# Nanobody edits against a clostridial Asp23/Gls24 protein

The target was an Asp23/Gls24 family envelope stress response protein from Clostridia.

Target sequence: MTEIKGSHFIADEVIAAIAINAAQEIDNITIVTGIAEGFVEKFGRKQTRGIRVEQDEEGLKLEMKIIVYYGINIPEICGKVQDIIIKQVENLTGLKVISIDINVSGINTQSAALDTES

Starting nanobody, numbered sequentially rather than by an antibody scheme: QVQLVESGGGSVQAGGSLRLSCAASGTTLSTYTVGWFRQAPGKEREGVAALNAAYGITYYADSVKGRFTVSLDNAKNTVYLQMNSLKPEDTALYYCAAILSKNLISLYPGDYDYWGQGTQVTVSA

A model of the two together, with the target as the first chain:
Amino acid sequence: MTEIKGSHFIADEVIAAIAINAAQEIDNITIVTGIAEGFVEKFGRKQTRGIRVEQDEEGLKLEMKIIVYYGINIPEICGKVQDIIIKQVENLTGLKVISIDINVSGINTQSAALDTES
Amino acid sequence: QVQLVESGGGSVQAGGSLRLSCAASGTTLSTYTVGWFRQAPGKEREGVAALNAAYGITYYADSVKGRFTVSLDNAKNTVYLQMNSLKPEDTALYYCAAILSKNLISLYPGDYDYWGQGTQVTVSA
């Protein structure tokens, strides 16, 4: 007997929120979100934007930006980010993650610009 | 209860400078991400600059890179926005906003929980 249940649709915004929440568990990175585009809430909830999500019949393709702390092993930290996102997204949604492209868009080589006015 | 109060707005000629302040009460900003936003009449609120205080990371909108600098004075619990080389297009009501997050930096207004009332910046040609 084949399964008679319907299908599930998971909005791109929900997938992005899961990915961002998963990646926030990793120290020594900062996730970059936010674009000054029009705001659309499908379900009346706040959602974080700036992660690209592509869903097709093969699965999910994700793209995100991070800033890393100077001195860390960049390939290693990117691998950790990918692993935690894959695990949480697949566990919570049942969708297969095909790829996660991580753009390391900055490196923190300086303290915050804490210039005290003299 | 977290409160944010902006100050330092005013009128200035193009090419001039202003420094905005965002003083916080009810918490310390050292574990917050603080963002500066602006809204010109008839336009949507847009992100200008953000500071992740925990990691000391800054992020800027392309339109202000190289001209604006965000910083934090922990002793005064105050975030500053130094605005140099001001243009008439920078004319807007400027807001500071904050969210408790140690590893997120954002220019998206919807990410932020606490907001100030805003301070007006007017740049004349």

All structures and outcomes here were predicted by computation, and none was verified experimentally.

## CDR3 and the target strand

The first candidate, G110D in the binder's CDR3, was predicted to be harmless but no improvement. Neither glycine nor aspartate held a steady contact with the target, so the new charge had no lasting partner there. The starting design remained the reference.

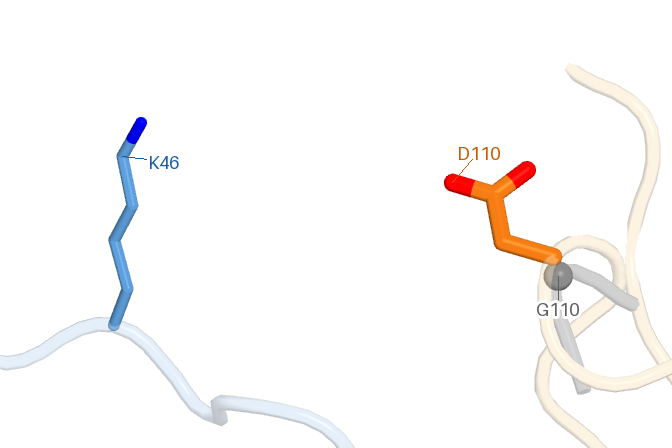
G110D beside target K46, with the old side chain in gray, the new one in orange and target residues in blue. These views use one predicted model apiece and draw its polar contacts as dashes; a bond that most other predictions lack is treated as absent in the text.

I105Y, also in CDR3, was predicted to weaken binding and was dropped. The isoleucine had rested against target T30 and V32 while its backbone hydrogen-bonded to target I31 and T33, as neighboring β-strands do. With tyrosine, no reliable pose emerged. A bulky ring may fit poorly where the backbones run so close.

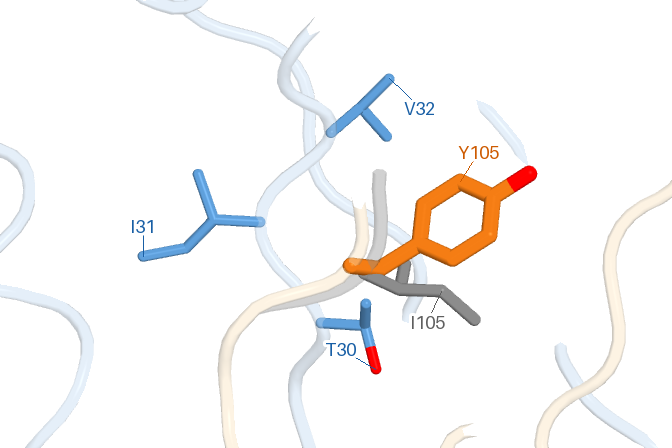
I105Y with target T30, I31 and V32.

The CDR3 edit D111N was predicted to strengthen binding. Aspartate had hydrogen-bonded to target T33, and asparagine kept that bond while adding one to target R49. An amide can both donate and accept hydrogen bonds, which may suit this spot. The pose also shifted, bringing binder Y59 against target I35 and taking binder L104 off target T33, so the gain may not have been purely local. This candidate became the reference.

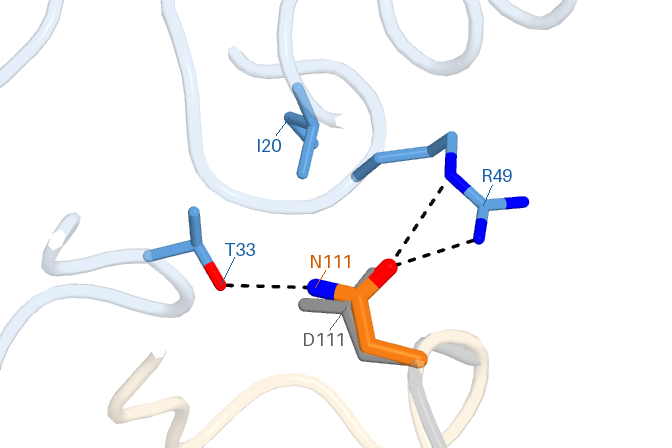
D111N with target I20, T33 and R49, the old binder overlaid on the new pose.

L104I was predicted to be harmful and was not kept. The CDR3 leucine had lain against target Q24 and I31, whereas isoleucine retained only Q24. Binder Y59 and L107 also lost contact with target I35 and G34, respectively. Branching closer to the backbone probably spoiled the fit, despite the similar hydrophobicity.

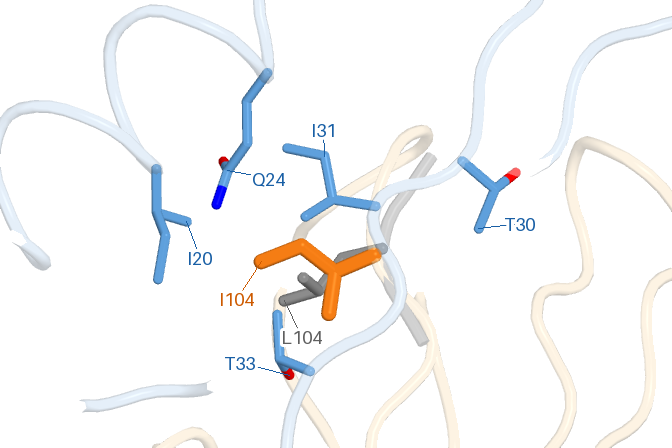
L104I with target I20, Q24 and I31.

For Y108N in CDR3, the prediction was much weaker binding. The tyrosine had packed against target R49, and the asparagine candidate could not be placed with confidence. An aromatic ring offers arginine a broad surface that a small amide presumably could not replace. The reference kept its tyrosine.

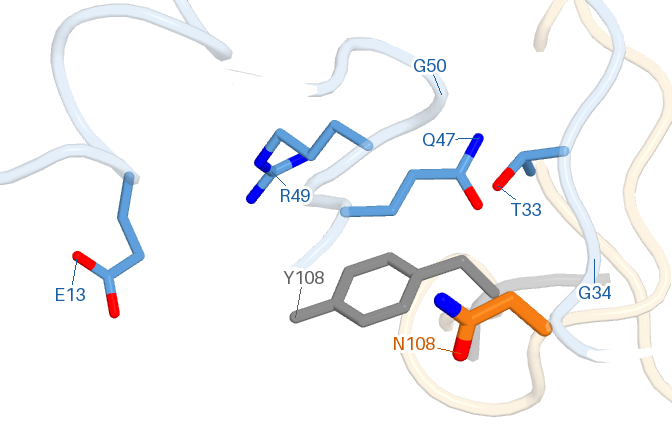
Y108N with target T33, G34, R49 and G50.

K102P was also predicted to be harmful and was set aside. The CDR3 lysine had formed a salt bridge with target D27 in the starting design, but in the reference it only grazed target T30. Proline brushed target T30 and Y69, while binder Y59 lost target I35. These small changes explained little, though proline may have constrained the loop awkwardly.

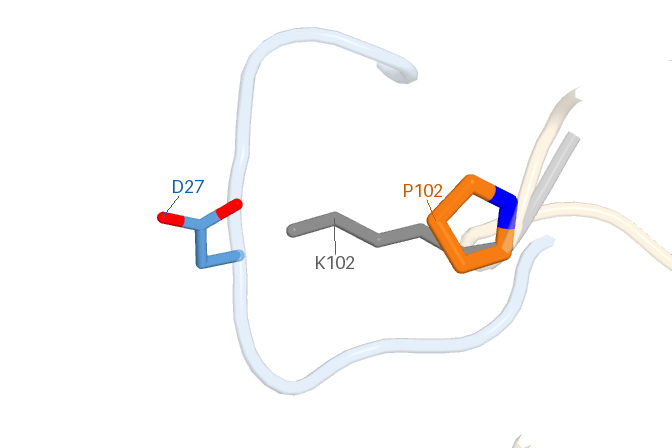
K102P near target D27.

## CDR2 and the loops flanking the strand

Y55R in CDR2 was predicted to be helpful. Tyrosine had offered only a backbone hydrogen bond to target N108. Arginine preserved it, formed a salt bridge with target D27, and hydrogen-bonded to the backbone of target D27 and I29. It also bonded to target T30 and Y69 and lay against the latter. Its positive charge and multiple donors seemed well matched to this oxygen-rich patch, although binder Y59 lost target I35. The new reference carried D111N+Y55R.

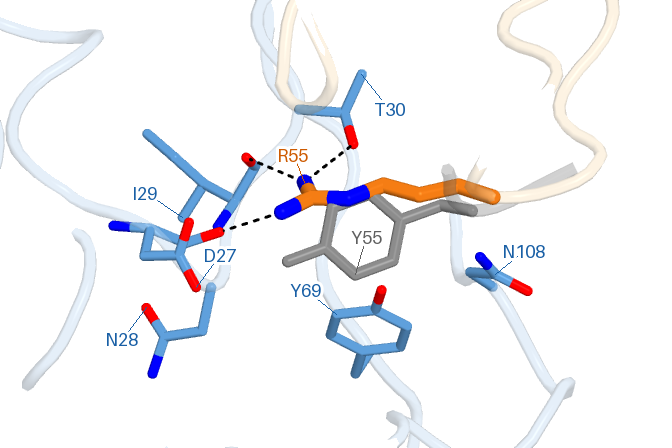
Y55R with target D27, I29, T30, Y69 and N108.

Y59R, further along CDR2, was predicted to weaken binding sharply and was discarded. Tyrosine had covered target V32 and A36, but arginine left the complex without a dependable pose. A long, charged side chain may have been unwelcome on this nonpolar surface.

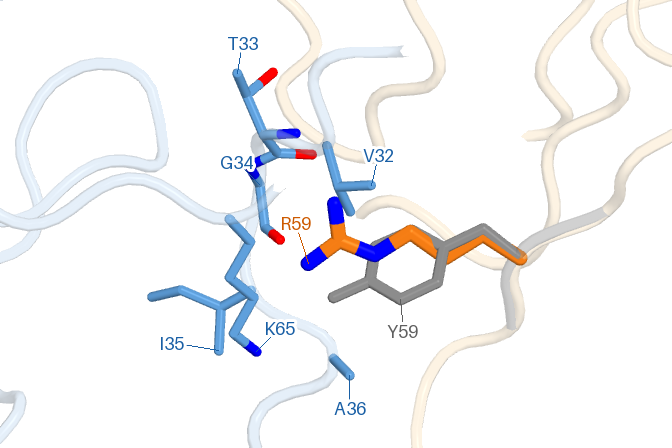
Y59R with target V32, A36 and K65, the variant overlaid on the earlier design's pose.

With N52L in CDR2, binding was predicted to strengthen. Asparagine had only skimmed target T30, whereas leucine settled against it, plausibly favoring the threonine's methyl group. Binder L104 gained contact with target I20 and Q24. These gains apparently outweighed binder I105 leaving target T30 and binder D62 approaching the similarly charged target E37. The reference now held D111N+Y55R+N52L.

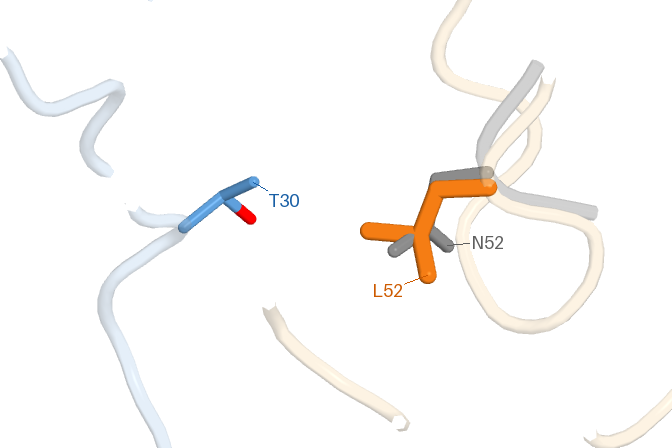
N52L with target T30.

Y59Q was predicted to leave binding about the same. Tyrosine had contacted target V32 and A36 and hydrogen-bonded to the backbone of target G34. Glutamine bonded to the backbone of target T33 instead, while binder D62 and L107 lost target A36. The ring appeared dispensable, but the reference stood.

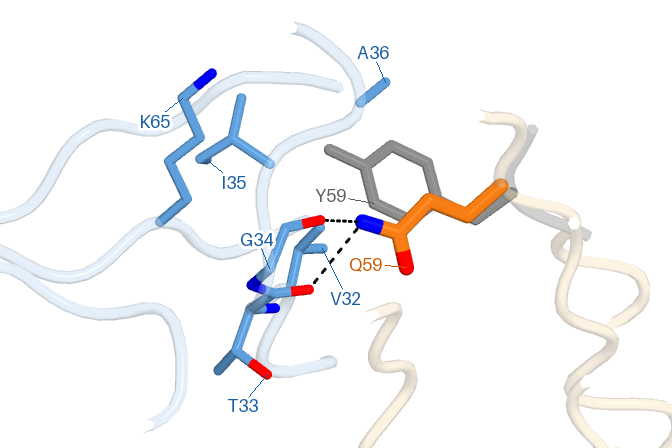
Y59Q with target V32, T33, G34 and A36.

The CDR2 edit A54S was predicted to be harmless and was not adopted. Neither residue engaged the target steadily. Binder D62 no longer sat close to target E37, yet easing that possible repulsion brought no clear benefit.

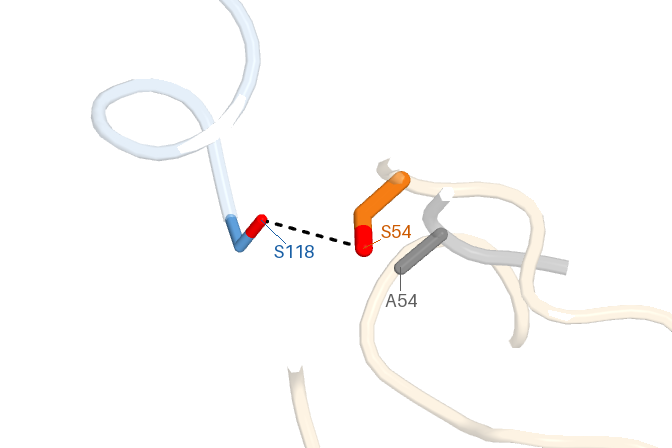
A54S near target S118.

## CDR3 and CDR2 along the strand and helix

S106W in CDR3 was predicted to be very harmful and was rejected. Serine had nestled against target T33 and hydrogen-bonded to it. No trustworthy pose was found with tryptophan, which lacks the hydroxyl and was probably too large between the backbone-paired binder residues I105 and L107.

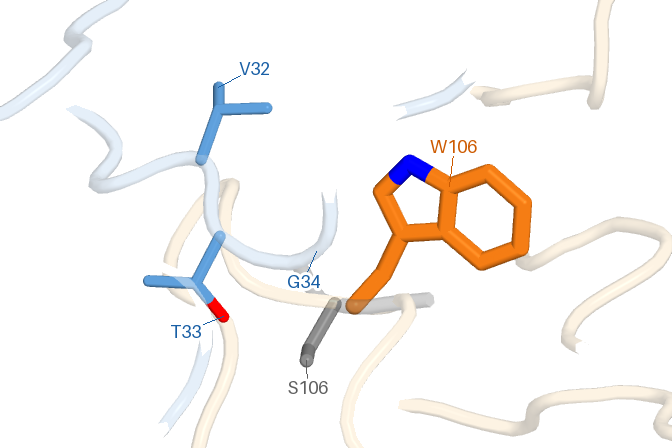
S106W with target V32, T33 and G34, the variant overlaid on the earlier design's pose.

Y59N made little difference to predicted binding, so the reference was unchanged. Asparagine gave up tyrosine's contacts with target G34 and A36 and scarcely reached target V32. Binder D62 and L107 again lost target A36, suggesting that these contacts contributed little.

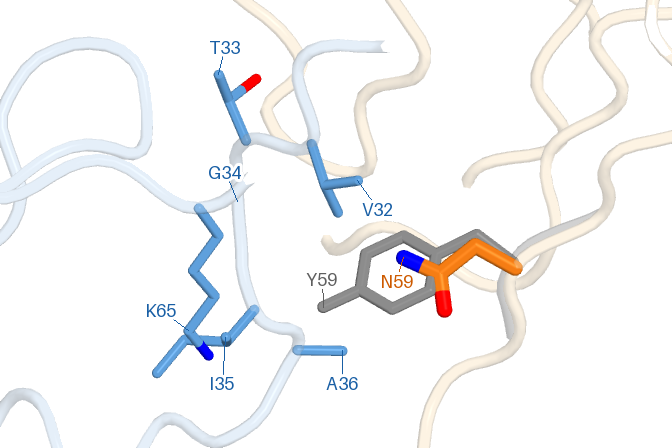
Y59N with target V32, G34 and A36.

Weaker binding was predicted for S101Y in CDR3, which was not carried forward. Serine had hydrogen-bonded to Q24 on the target helix. Tyrosine leaned on that residue and bonded to target N21 instead, while binder L104 lost target Q24, binder Y59 its bond to target G34, and binder D62 its contact with target A36. The ring may have displaced a better arrangement around the helix.

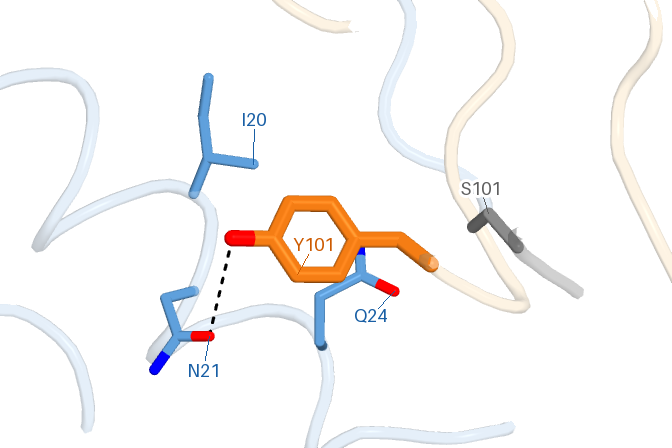
S101Y with target I20, N21 and Q24.

Y59F was predicted to be harmless, with no gain over the reference. Phenylalanine kept target V32 but lost A36 and the hydrogen bond to G34. Binder D62 and L107 shed contacts with that target loop, while the backbone of binder G110 gained a bond to target R49. The hydroxyl, too, seemed optional.

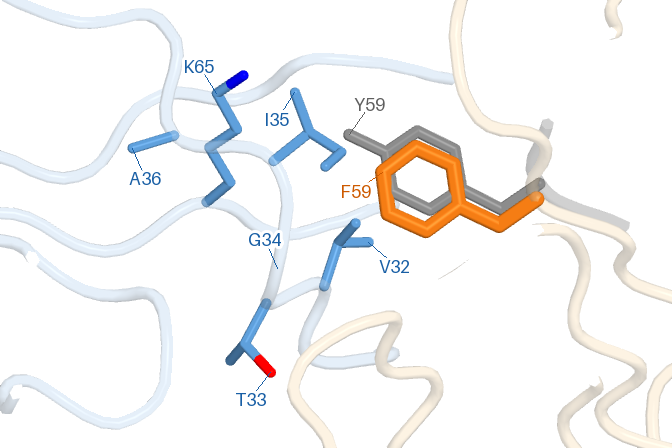
Y59F with target V32, G34 and A36.

## The whole interface

The best design was N52L+Y55R+D111N, with a confidently modelled interface and far stronger predicted binding than the start.

Final sequence: QVQLVESGGGSVQAGGSLRLSCAASGTTLSTYTVGWFRQAPGKEREGVAALLAARGITYYADSVKGRFTVSLDNAKNTVYLQMNSLKPEDTALYYCAAILSKNLISLYPGNYDYWGQGTQVTVSA

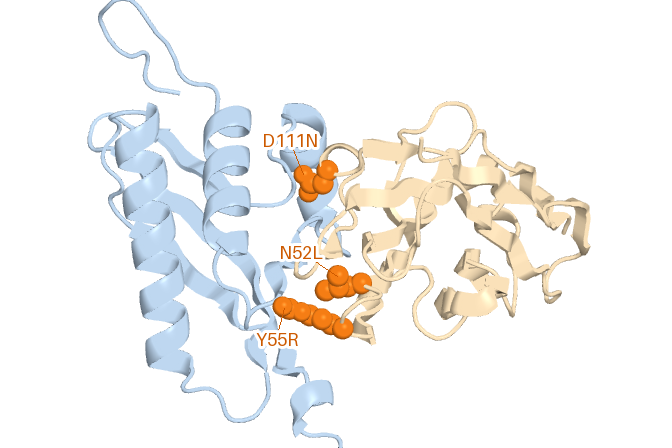
The final complex, with the target in pale blue, the binder in pale orange and the side chains of N52L+Y55R+D111N as orange spheres.

The predictions favored a CDR3 that paired its backbone with target I31 and T33 through binder N103, I105 and L107. Around that core, they preferred small hydroxyl side chains at binder 101 and 106, leucine at 104 and isoleucine at 105. Facing target R49, they favored an aromatic ring at binder 108 and an amide at 111. In CDR2, arginine at 55 suited the target's D27 loop, and leucine at 52 suited target T30.

Binder positions 54 and 110 tolerated the edits tried, and 59 accepted every neutral residue tested. The predictions argued against large aromatics at binder 101, 105 and 106, a small amide at 108, isoleucine at 104, proline at 102 and arginine at 59.